# Editing a minibinder against bacteriophage CII protein

Target, bacteriophage CII protein: MENATTRKSQTISFISRHLVASAHHALSKTRQSAVAKLLNVADSTVLRRTEKYPEIMDTLAACGVEDFVMRGEKKMPLEQYRWLMTTAMEFAKLQLEMTKENAPDAGTFEA

Starting binder: SKEKIIEDKEKIKENAVEISKLIIKIGQAEIIYATSKSKKDRKRARRRIRRLLIPLIKHFEKILELIDEIEKNQ

This is the structural model for those sequences.
């Protein structure tokens, strides 16, 4: 058995399970009955379609699909996201310093 | 590895959710601080803001660590 082939299969299987979980999360967040209404099908049709997720996502993972982007989400370059998180963290640190600022107190200064 | 990258991205999402919850609580405490006429209540609100900022910063730090891991594994 070839180790490289086995590892690629294991990687595809992992990504496939991730895609399945993502699809179920999206369906849960949107609600199954709301999806059925949007698609003009019965609730049971939507449920039955989720049973095919494993085989569909296996194919998509093998094609190189690694993740989904929901409406309202943006695919952001990792460096831009790092800059945003760094800036937000530094702002939070500044706010933390401001909450430590002492008013004149009875024990330290001439009252 | 791609598996580690996917796991790290999921952890980033989890930390971002916690950040959102903390930002809401901090905003509520900041409103109390800005509108309270009681010196005691303002000090209590400031203490709560400080206590919420500490874990907020830790979540940001964790996200930055996870980004570093992702970049190293690409």
């Amino acid at each position: 058995m070839e180790n490289a082939t086995t590892r690629k299969s294991q990687t595809i299987s992992f990504i496939s399970r991730h895609l399945v979980a993502s699809a179920h999360h999206a369906l849960s967040k949107t609600r199954q009955s709301a999806v059925a209404k949007l698609l003009n099908v019965a609730d049971s049709t939507v449920l039955r379609r989720t049973e095919k997720y494993p085989e569909i996502m296996d194919t998509l993972a093998a094609c190189g699909v690694e993740d989904f982007v929901m409406r309202g989400e943006k695919k952001m370059p990792l460096e831009q996201y790092r800059w945003l998180m760094t800036t937000a963290m530094e702002f939070a640190k500044l706010q933390l310093e401001m909450t430590k600022e002492n008013a004149p107190d009875a024990g330290t200064f001439e009252a | 590895s791609k598996e580690k990258i996917i796991e790290d991205k999921e952890k980033i999402k989890e930390n971002a959710v916690e950040i959102s919850k903390l930002i809401i609580k901090i905003g509520q405490a900041e409103i109390i601080y800005a509108t309270s006429k009681s010196k005691k209540d303002r000090k209590r609100a400031r203490r709560r803001i400080r206590r919420l900022l500490i874990p907020l910063i830790k979540h940001f730090e964790k996200i930055l660590e996870l980004i570093d891991e992702i970049e190293k594994n690409q």

All structures and binding outcomes here are computed predictions, not measurements.

## The binder's first helix

Suppose we introduce Lys13→Arg into the starting binder, our first reference. What happens to binding? Predicted binding stays put, and the reference stands. Lys13 forms a salt bridge with target Asp67, whereas arginine keeps the charge but finds no steady partner. In this pose, that bridge seems to count for little.

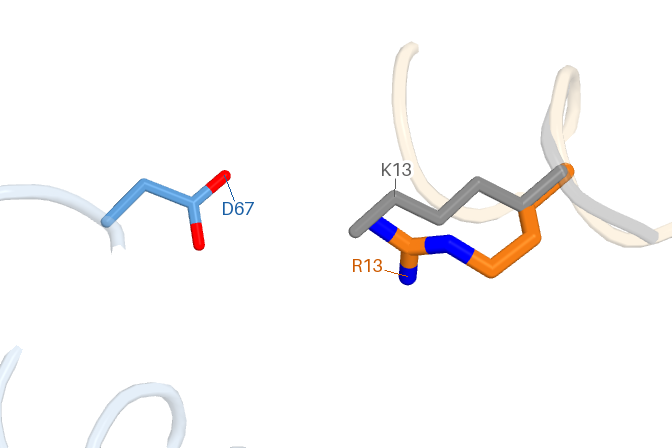
Lys13→Arg near target Asp67, with the old side chain gray, the new one orange and target residues blue. Throughout, dashed lines are the polar contacts of just the one model drawn; the description keeps to bonds found in a majority of the models.

With Lys2→Ile, does the binder become less sticky toward the target? No, it is predicted to be stickier, and this mutant becomes the reference. Lysine lies against target Thr11 and Glu66, pairing with the latter's charge. Isoleucine instead meets target Phe14, Arg17 and His18, whose rings and carbon chains plausibly suit a hydrophobic side chain. The pose also shifts: binder Ile6 moves to target Ala21 and His25, and binder Lys9 pairs with target Asp67. The gain may come from this whole rearrangement.

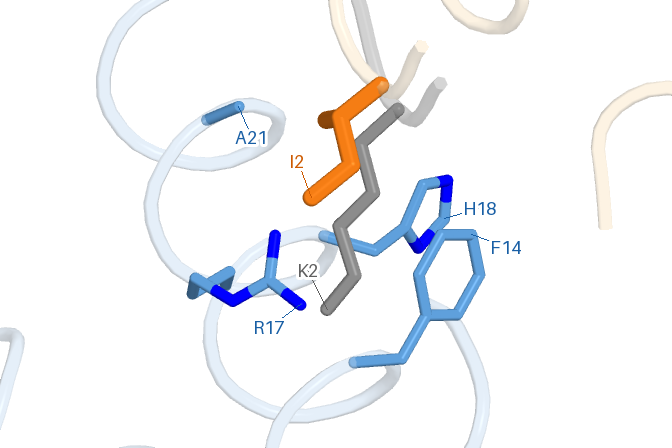
Lys2→Ile with target Phe14, Arg17, His18 and Ala21, the old binder laid onto the new pose.

Would Lys9→Tyr/Lys13→Arg/Asn73→Ser outcompete the reference? No, the prediction is that it would lose, so it is dropped. Lys9 hydrogen-bonds to target His18 and pairs with Asp67; uncharged tyrosine rests on target Leu78 instead. Position 13 switches its salt bridge from target Glu73 to Asp67, and position 73 loses a faint touch with target Phe14. The pose shifts, pulling binder Ile2 off target Arg17 and His18. Losing Lys9 may unseat the helix, but no edit is isolated here.

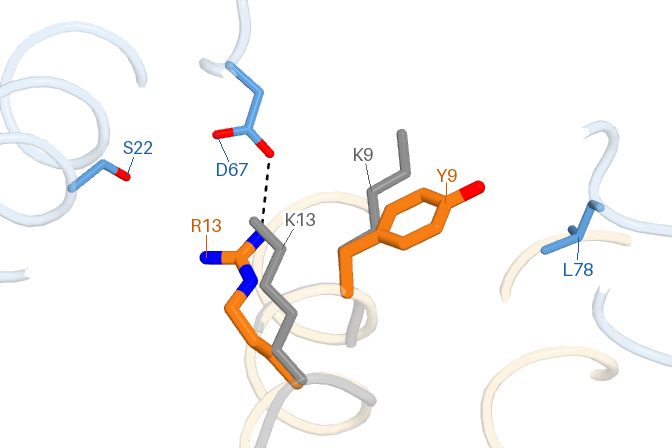
Lys9→Tyr/Lys13→Arg with target Ser22, Asp67 and Leu78, the old binder laid onto the new pose.

Is Glu10→Asp harmful or helpful to the complex? Neither: it is predicted to be roughly neutral and is not adopted. Both acids lie against target His25, hydrogen-bond to it and form a salt bridge with target Lys29. The shorter side chain apparently reaches well enough.

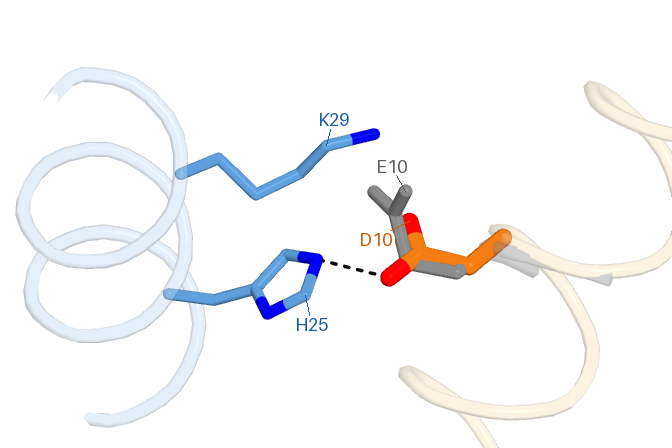
Glu10→Asp beside target His25 and Lys29.

## The binder's second helix

What happens to binding if we introduce Glu71→Arg? Computed binding holds steady, and the reference is kept. Glutamate pairs with target Arg82 while sitting near the like charge of target Glu79. Arginine reverses this, pairing with Glu79 and crowding Arg82, and both residues touch target Leu78. With opposite charges so close together on the target, attraction and repulsion may cancel either way.

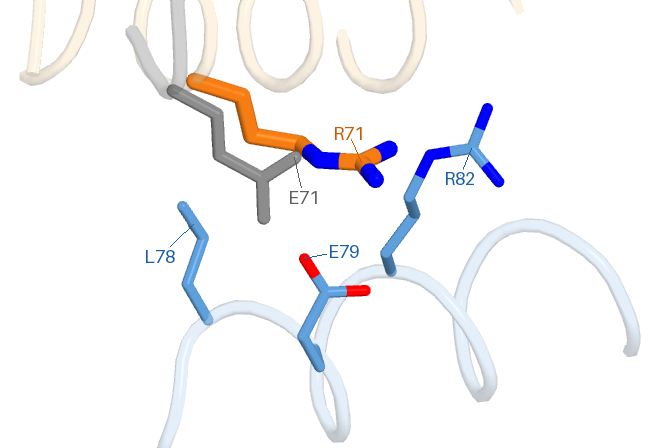
Glu71→Arg among target Leu78, Glu79 and Arg82.

Does Ile63→Leu make the binder less sticky? No, it is modelled as equally sticky and is set aside. Leucine keeps the contact with target Met85 and adds target Tyr81, but binder Ile12 loses Tyr81 and binder Glu61 loses target Met89. Exchanging these similar hydrophobic residues seems merely to redistribute the packing.

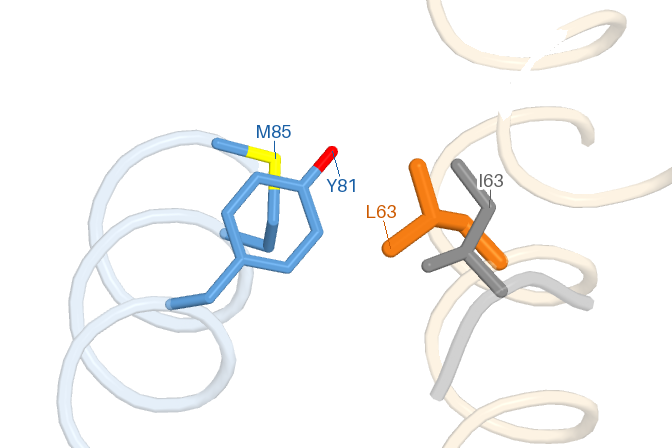
Ile63→Leu next to target Tyr81 and Met85.

Would Glu61→Lys/Leu64→Ile/Glu71→Asp beat the reference for the target? Plausibly not; they are evenly matched in the prediction, so the reference stays. Ile64 retains leucine's contacts with target Arg82, Met85 and Met89, and also touches Thr86. Lys61 only grazes target Met89, while the shorter Asp71 withdraws from target Leu78 and loses the Arg82 bridge. Position 64 may be doing the real work, though opposing effects could be cancelling.

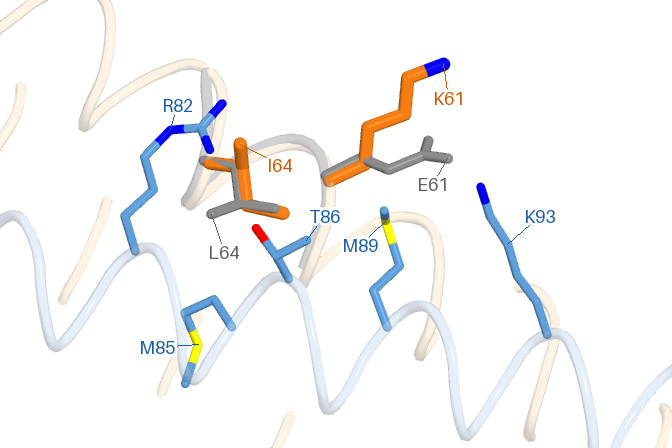
Leu64→Ile/Glu61→Lys with target Arg82, Met85, Thr86, Met89 and Lys93.

Is Lys13→Tyr/Ile54→Val/Phe60→Leu harmful or helpful? It is predicted to be harmful and is discarded. Tyr13 gives up the salt bridge to target Glu73 without finding a replacement, and binder Glu10 loses its bridge to target Lys29. Val54 still meets target Leu96, and Leu60 still meets target Met85, Ala88 and Met89, though both side chains are smaller. Lost charge pairing or thinner packing could be responsible.

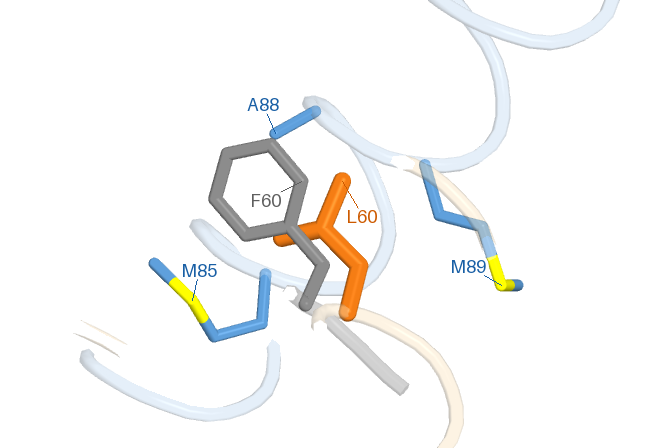
Phe60→Leu against target Met85, Ala88 and Met89.

If we introduce Glu61→Pro, how does binding respond? Predicted binding is about the same, and the edit is not kept. Proline touches target Met89 as glutamate does, although binder Leu64 loses that contact. The charge appears dispensable. Proline usually strains a helix, and the contacts do not explain why it is tolerated here.

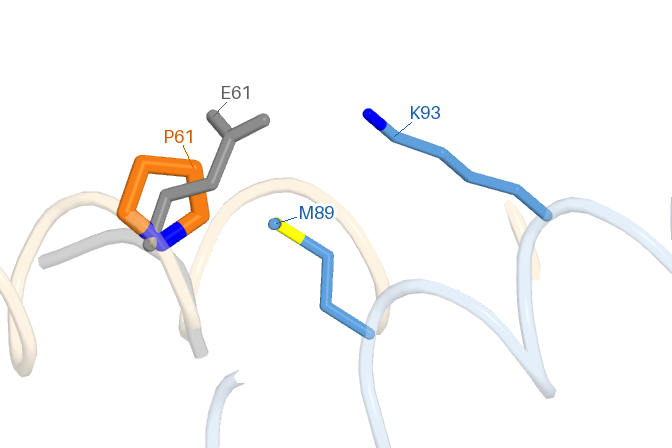
Glu61→Pro near target Met89 and Lys93.

## The first helix and the binder's C-terminus

With Lys13→Val, is the binder less sticky? Yes, it is predicted to be less sticky, and the reference remains. Short, uncharged valine cannot replace the salt bridge to target Glu73 and makes no lasting contact. The pose shifts, and binder Ile2 leaves target Phe14, Arg17 and His18 for Ile15 and Glu66. Although arginine is tolerated in the starting pose, lysine may help hold the newer one. Valine's weak preference for helices could also contribute.

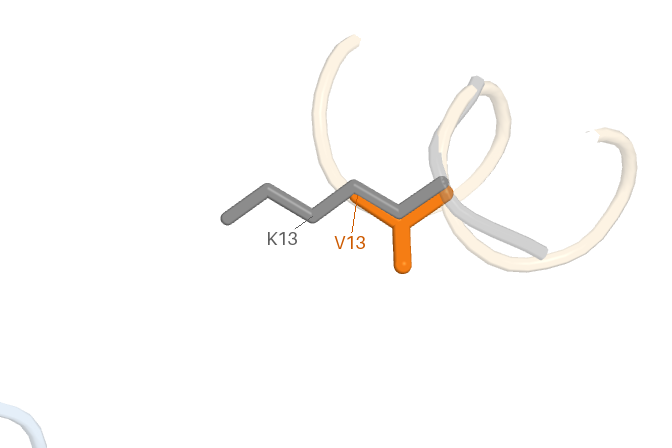
Lys13→Val, the old binder laid onto the new pose, with no target residue close enough to draw.

Would Glu10→Asp/Phe60→Tyr/Gln74→Trp outcompete the reference? Yes, it is predicted to, and all three edits enter the new reference. Asp10 keeps the hydrogen bond to target His25 and the bridge to target Lys29. Tyr60 covers target Met85, Ala88 and Met89, as phenylalanine does.

The big change is in the binder's terminal loop. Gln74 only brushes target Phe14, but tryptophan nestles among target Arg7, Gln10, Phe14, His18 and Glu66. It hydrogen-bonds to the backbone of target Lys8, and its own backbone bonds to target Gln10. A broad ring with a hydrogen-bond donor suits such a partly aromatic, partly polar site, making it the likeliest source of the gain, though this mutant alone cannot establish that.

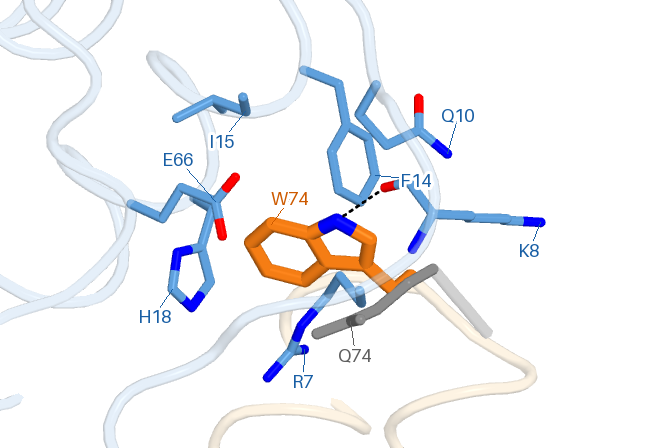
Gln74→Trp among target Arg7, Lys8, Gln10, Phe14, Ile15, His18 and Glu66.

Does Trp74→Thr harm or help the complex? The prediction is harm, so tryptophan stays. Small threonine keeps none of its contacts, including the hydrogen bonds to target Lys8 and Gln10. Binder Ile12 and Ile67 regain target Tyr81 and Leu78, respectively, but apparently do not compensate. Because Asp10 and Tyr60 are still present, this edit isolates a contribution from Trp74.

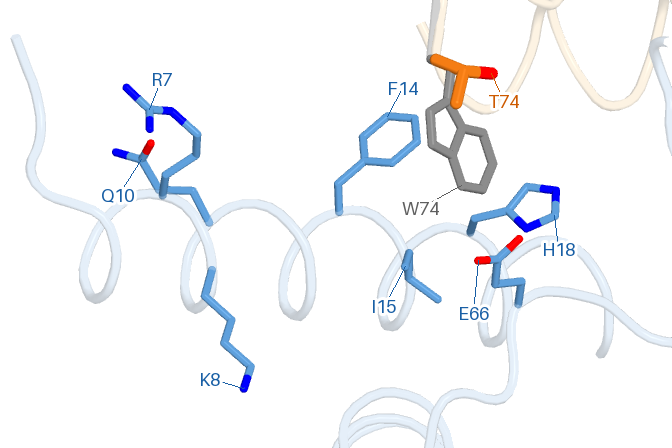
Trp74→Thr with target Arg7, Lys8, Gln10, Phe14, Ile15, His18 and Glu66.

## Along both helices

What happens to binding on introducing Ile6→Ser/Leu56→Phe/Glu71→Gly? Predicted binding falls sharply, and the mutant is rejected. Ile6 rests against target Ala21 and His25, whereas small, polar serine scarcely reaches His25. Phe56 makes fuller contact with target Ala92 than leucine does, and Gly71 loses target Leu78. Removing hydrophobic bulk at position 6 is a plausible cause, but glycine can loosen a helix and phenylalanine might crowd its neighbours.

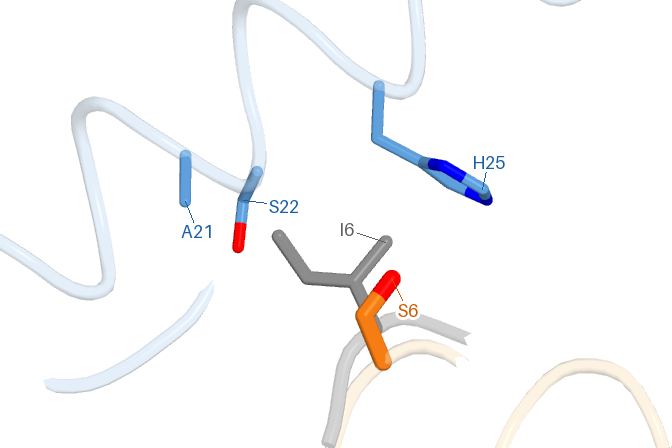
Ile6→Ser facing target Ala21, Ser22 and His25.

Is the Glu61→Met mutant less sticky? No, it is expected to be equally sticky, leaving the reference unchanged. Methionine meets target Met89 just as glutamate does, and gains nothing else. Together with the proline and lysine mutants, this suggests that position 61 asks for no particular chemistry.

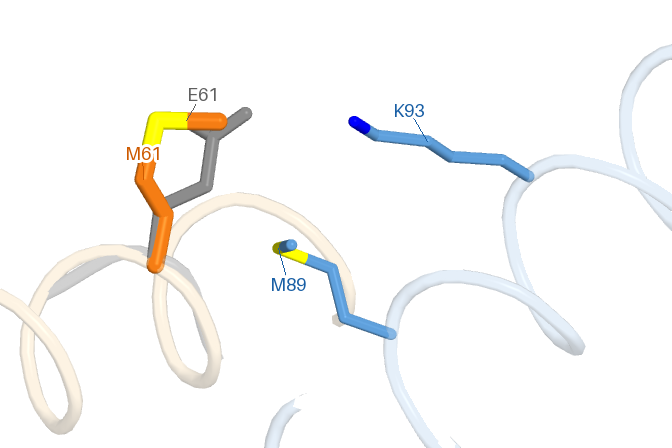
Glu61→Met near target Met89 and Lys93.

Could Ile70→Tyr outcompete the reference? Probably not; the two are predicted to be evenly matched, and isoleucine is retained. Ile70 just skims target Arg7, while the larger tyrosine lies against target Leu78. Binder Ile12 gains target Tyr81 as binder Ile63 loses it, and binder Ile67 gains Leu78. The extra coverage of Leu78 seems to be worth little.

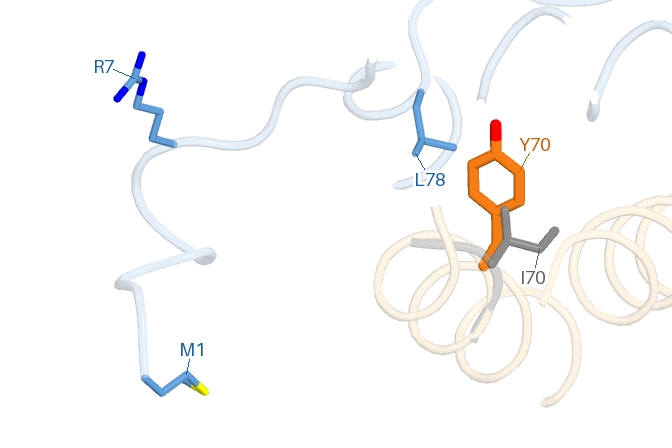
Ile70→Tyr with target Met1, Arg7 and Leu78.

Is Lys13→Pro/Ile54→Met/Leu56→Lys harmful or helpful? It is predicted to be very harmful and is not carried forward. In the reference, Lys13 pairs with target Glu73, Ile54 meets target Leu96, and Leu56 lightly touches target Ala92. The mutant cannot be placed reliably on the target, so its contacts are unknown. Proline may disrupt the first helix, or lysine may put a charge where the fold needs a hydrophobic residue, but neither idea is tested alone.

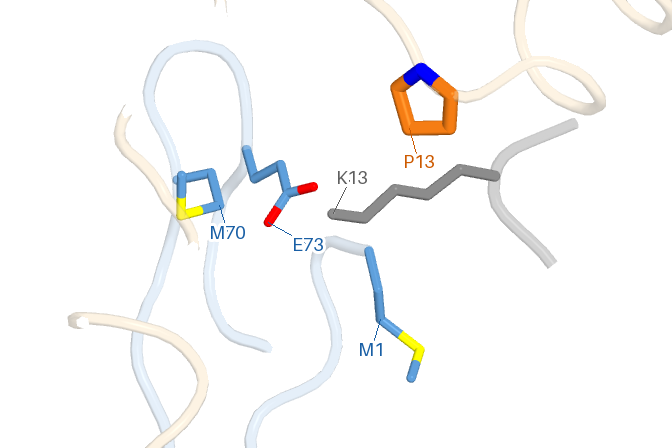
Lys13→Pro with target Met1, Met70 and Glu73, the mutant laid onto the reference's pose.

Suppose we make Ile54→Leu. What becomes of binding? It stays put in the prediction, and the reference holds. Both isomers lie against target Leu96, which seems content with either hydrophobic shape. A new hydrogen bond from binder Arg46 to the backbone of target Met98 brings no clear benefit.

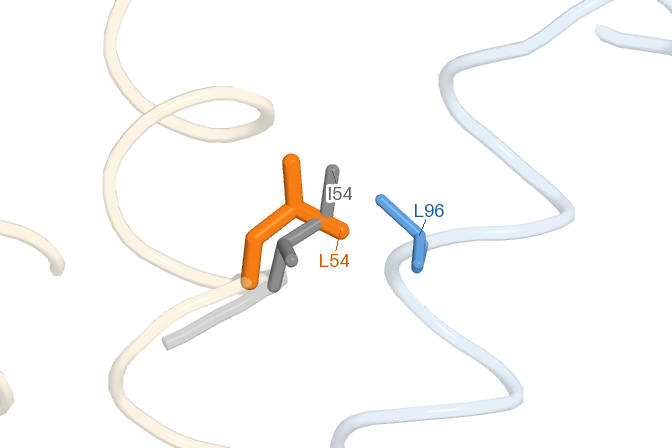
Ile54→Leu against target Leu96.

Does Ile6→Leu leave the binder less sticky? No, its predicted stickiness is about equal, and the edit is not adopted. Leucine preserves the contacts with target Ala21 and His25 and adds Ser22. This fits the idea that position 6 needs hydrophobic bulk more than a particular branching pattern.

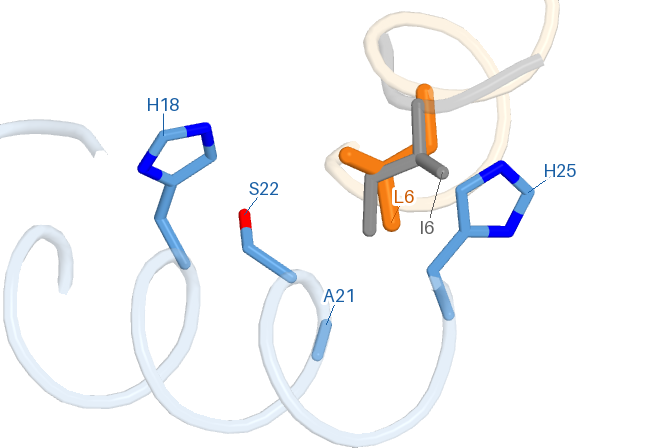
Ile6→Leu with target His18, Ala21, Ser22 and His25.

## What the target wants from a binder

The best design carries Lys2→Ile/Glu10→Asp/Phe60→Tyr/Gln74→Trp. It is predicted to bind far better than the starting binder, and its interface is modelled with confidence.

Final binder: SIEKIIEDKDKIKENAVEISKLIIKIGQAEIIYATSKSKKDRKRARRRIRRLLIPLIKHYEKILELIDEIEKNW

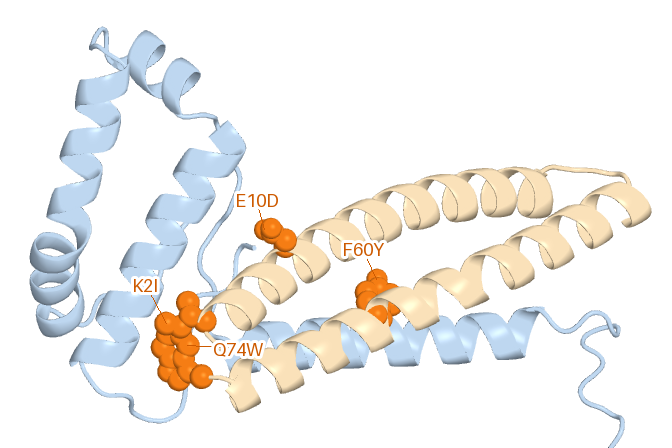
The final complex, with the target pale blue, the binder pale orange and side chains that differ from the start as orange spheres.

The predictions favor covering the target patch around Phe14 and His18 with both ends of the binder: hydrophobic isoleucine at position 2 and the large ring of tryptophan at 74. Along the first helix, they favor isoleucine or leucine at 6, facing target Ala21 and His25, and either acid at 10, facing target His25 and Lys29. Lysines at 9 and 13 complement target Asp67 and Glu73, although only position 13 is tested alone.

The second helix lays a hydrophobic stripe along the target from Tyr81 to Leu96, using binder Leu53, Ile54, Ile57, Tyr60, Ile63, Leu64 and Ile67. Binder Asp68 pairs with target Arg82, and binder Arg46 and Arg50 reach target Thr99. Leucine and isoleucine look interchangeable at 54 and 63, and the best design's tyrosine at 60 has no demonstrated advantage over phenylalanine. The single edits at 61, 70 and 71 change little.

The predictions argue against shrinking Trp74 to threonine or replacing Lys13 with valine. They also suggest caution with serine at 6, lysine at 56, glycine at 71 and proline at 13, each seen only alongside other edits in the mutants predicted to lose the most binding.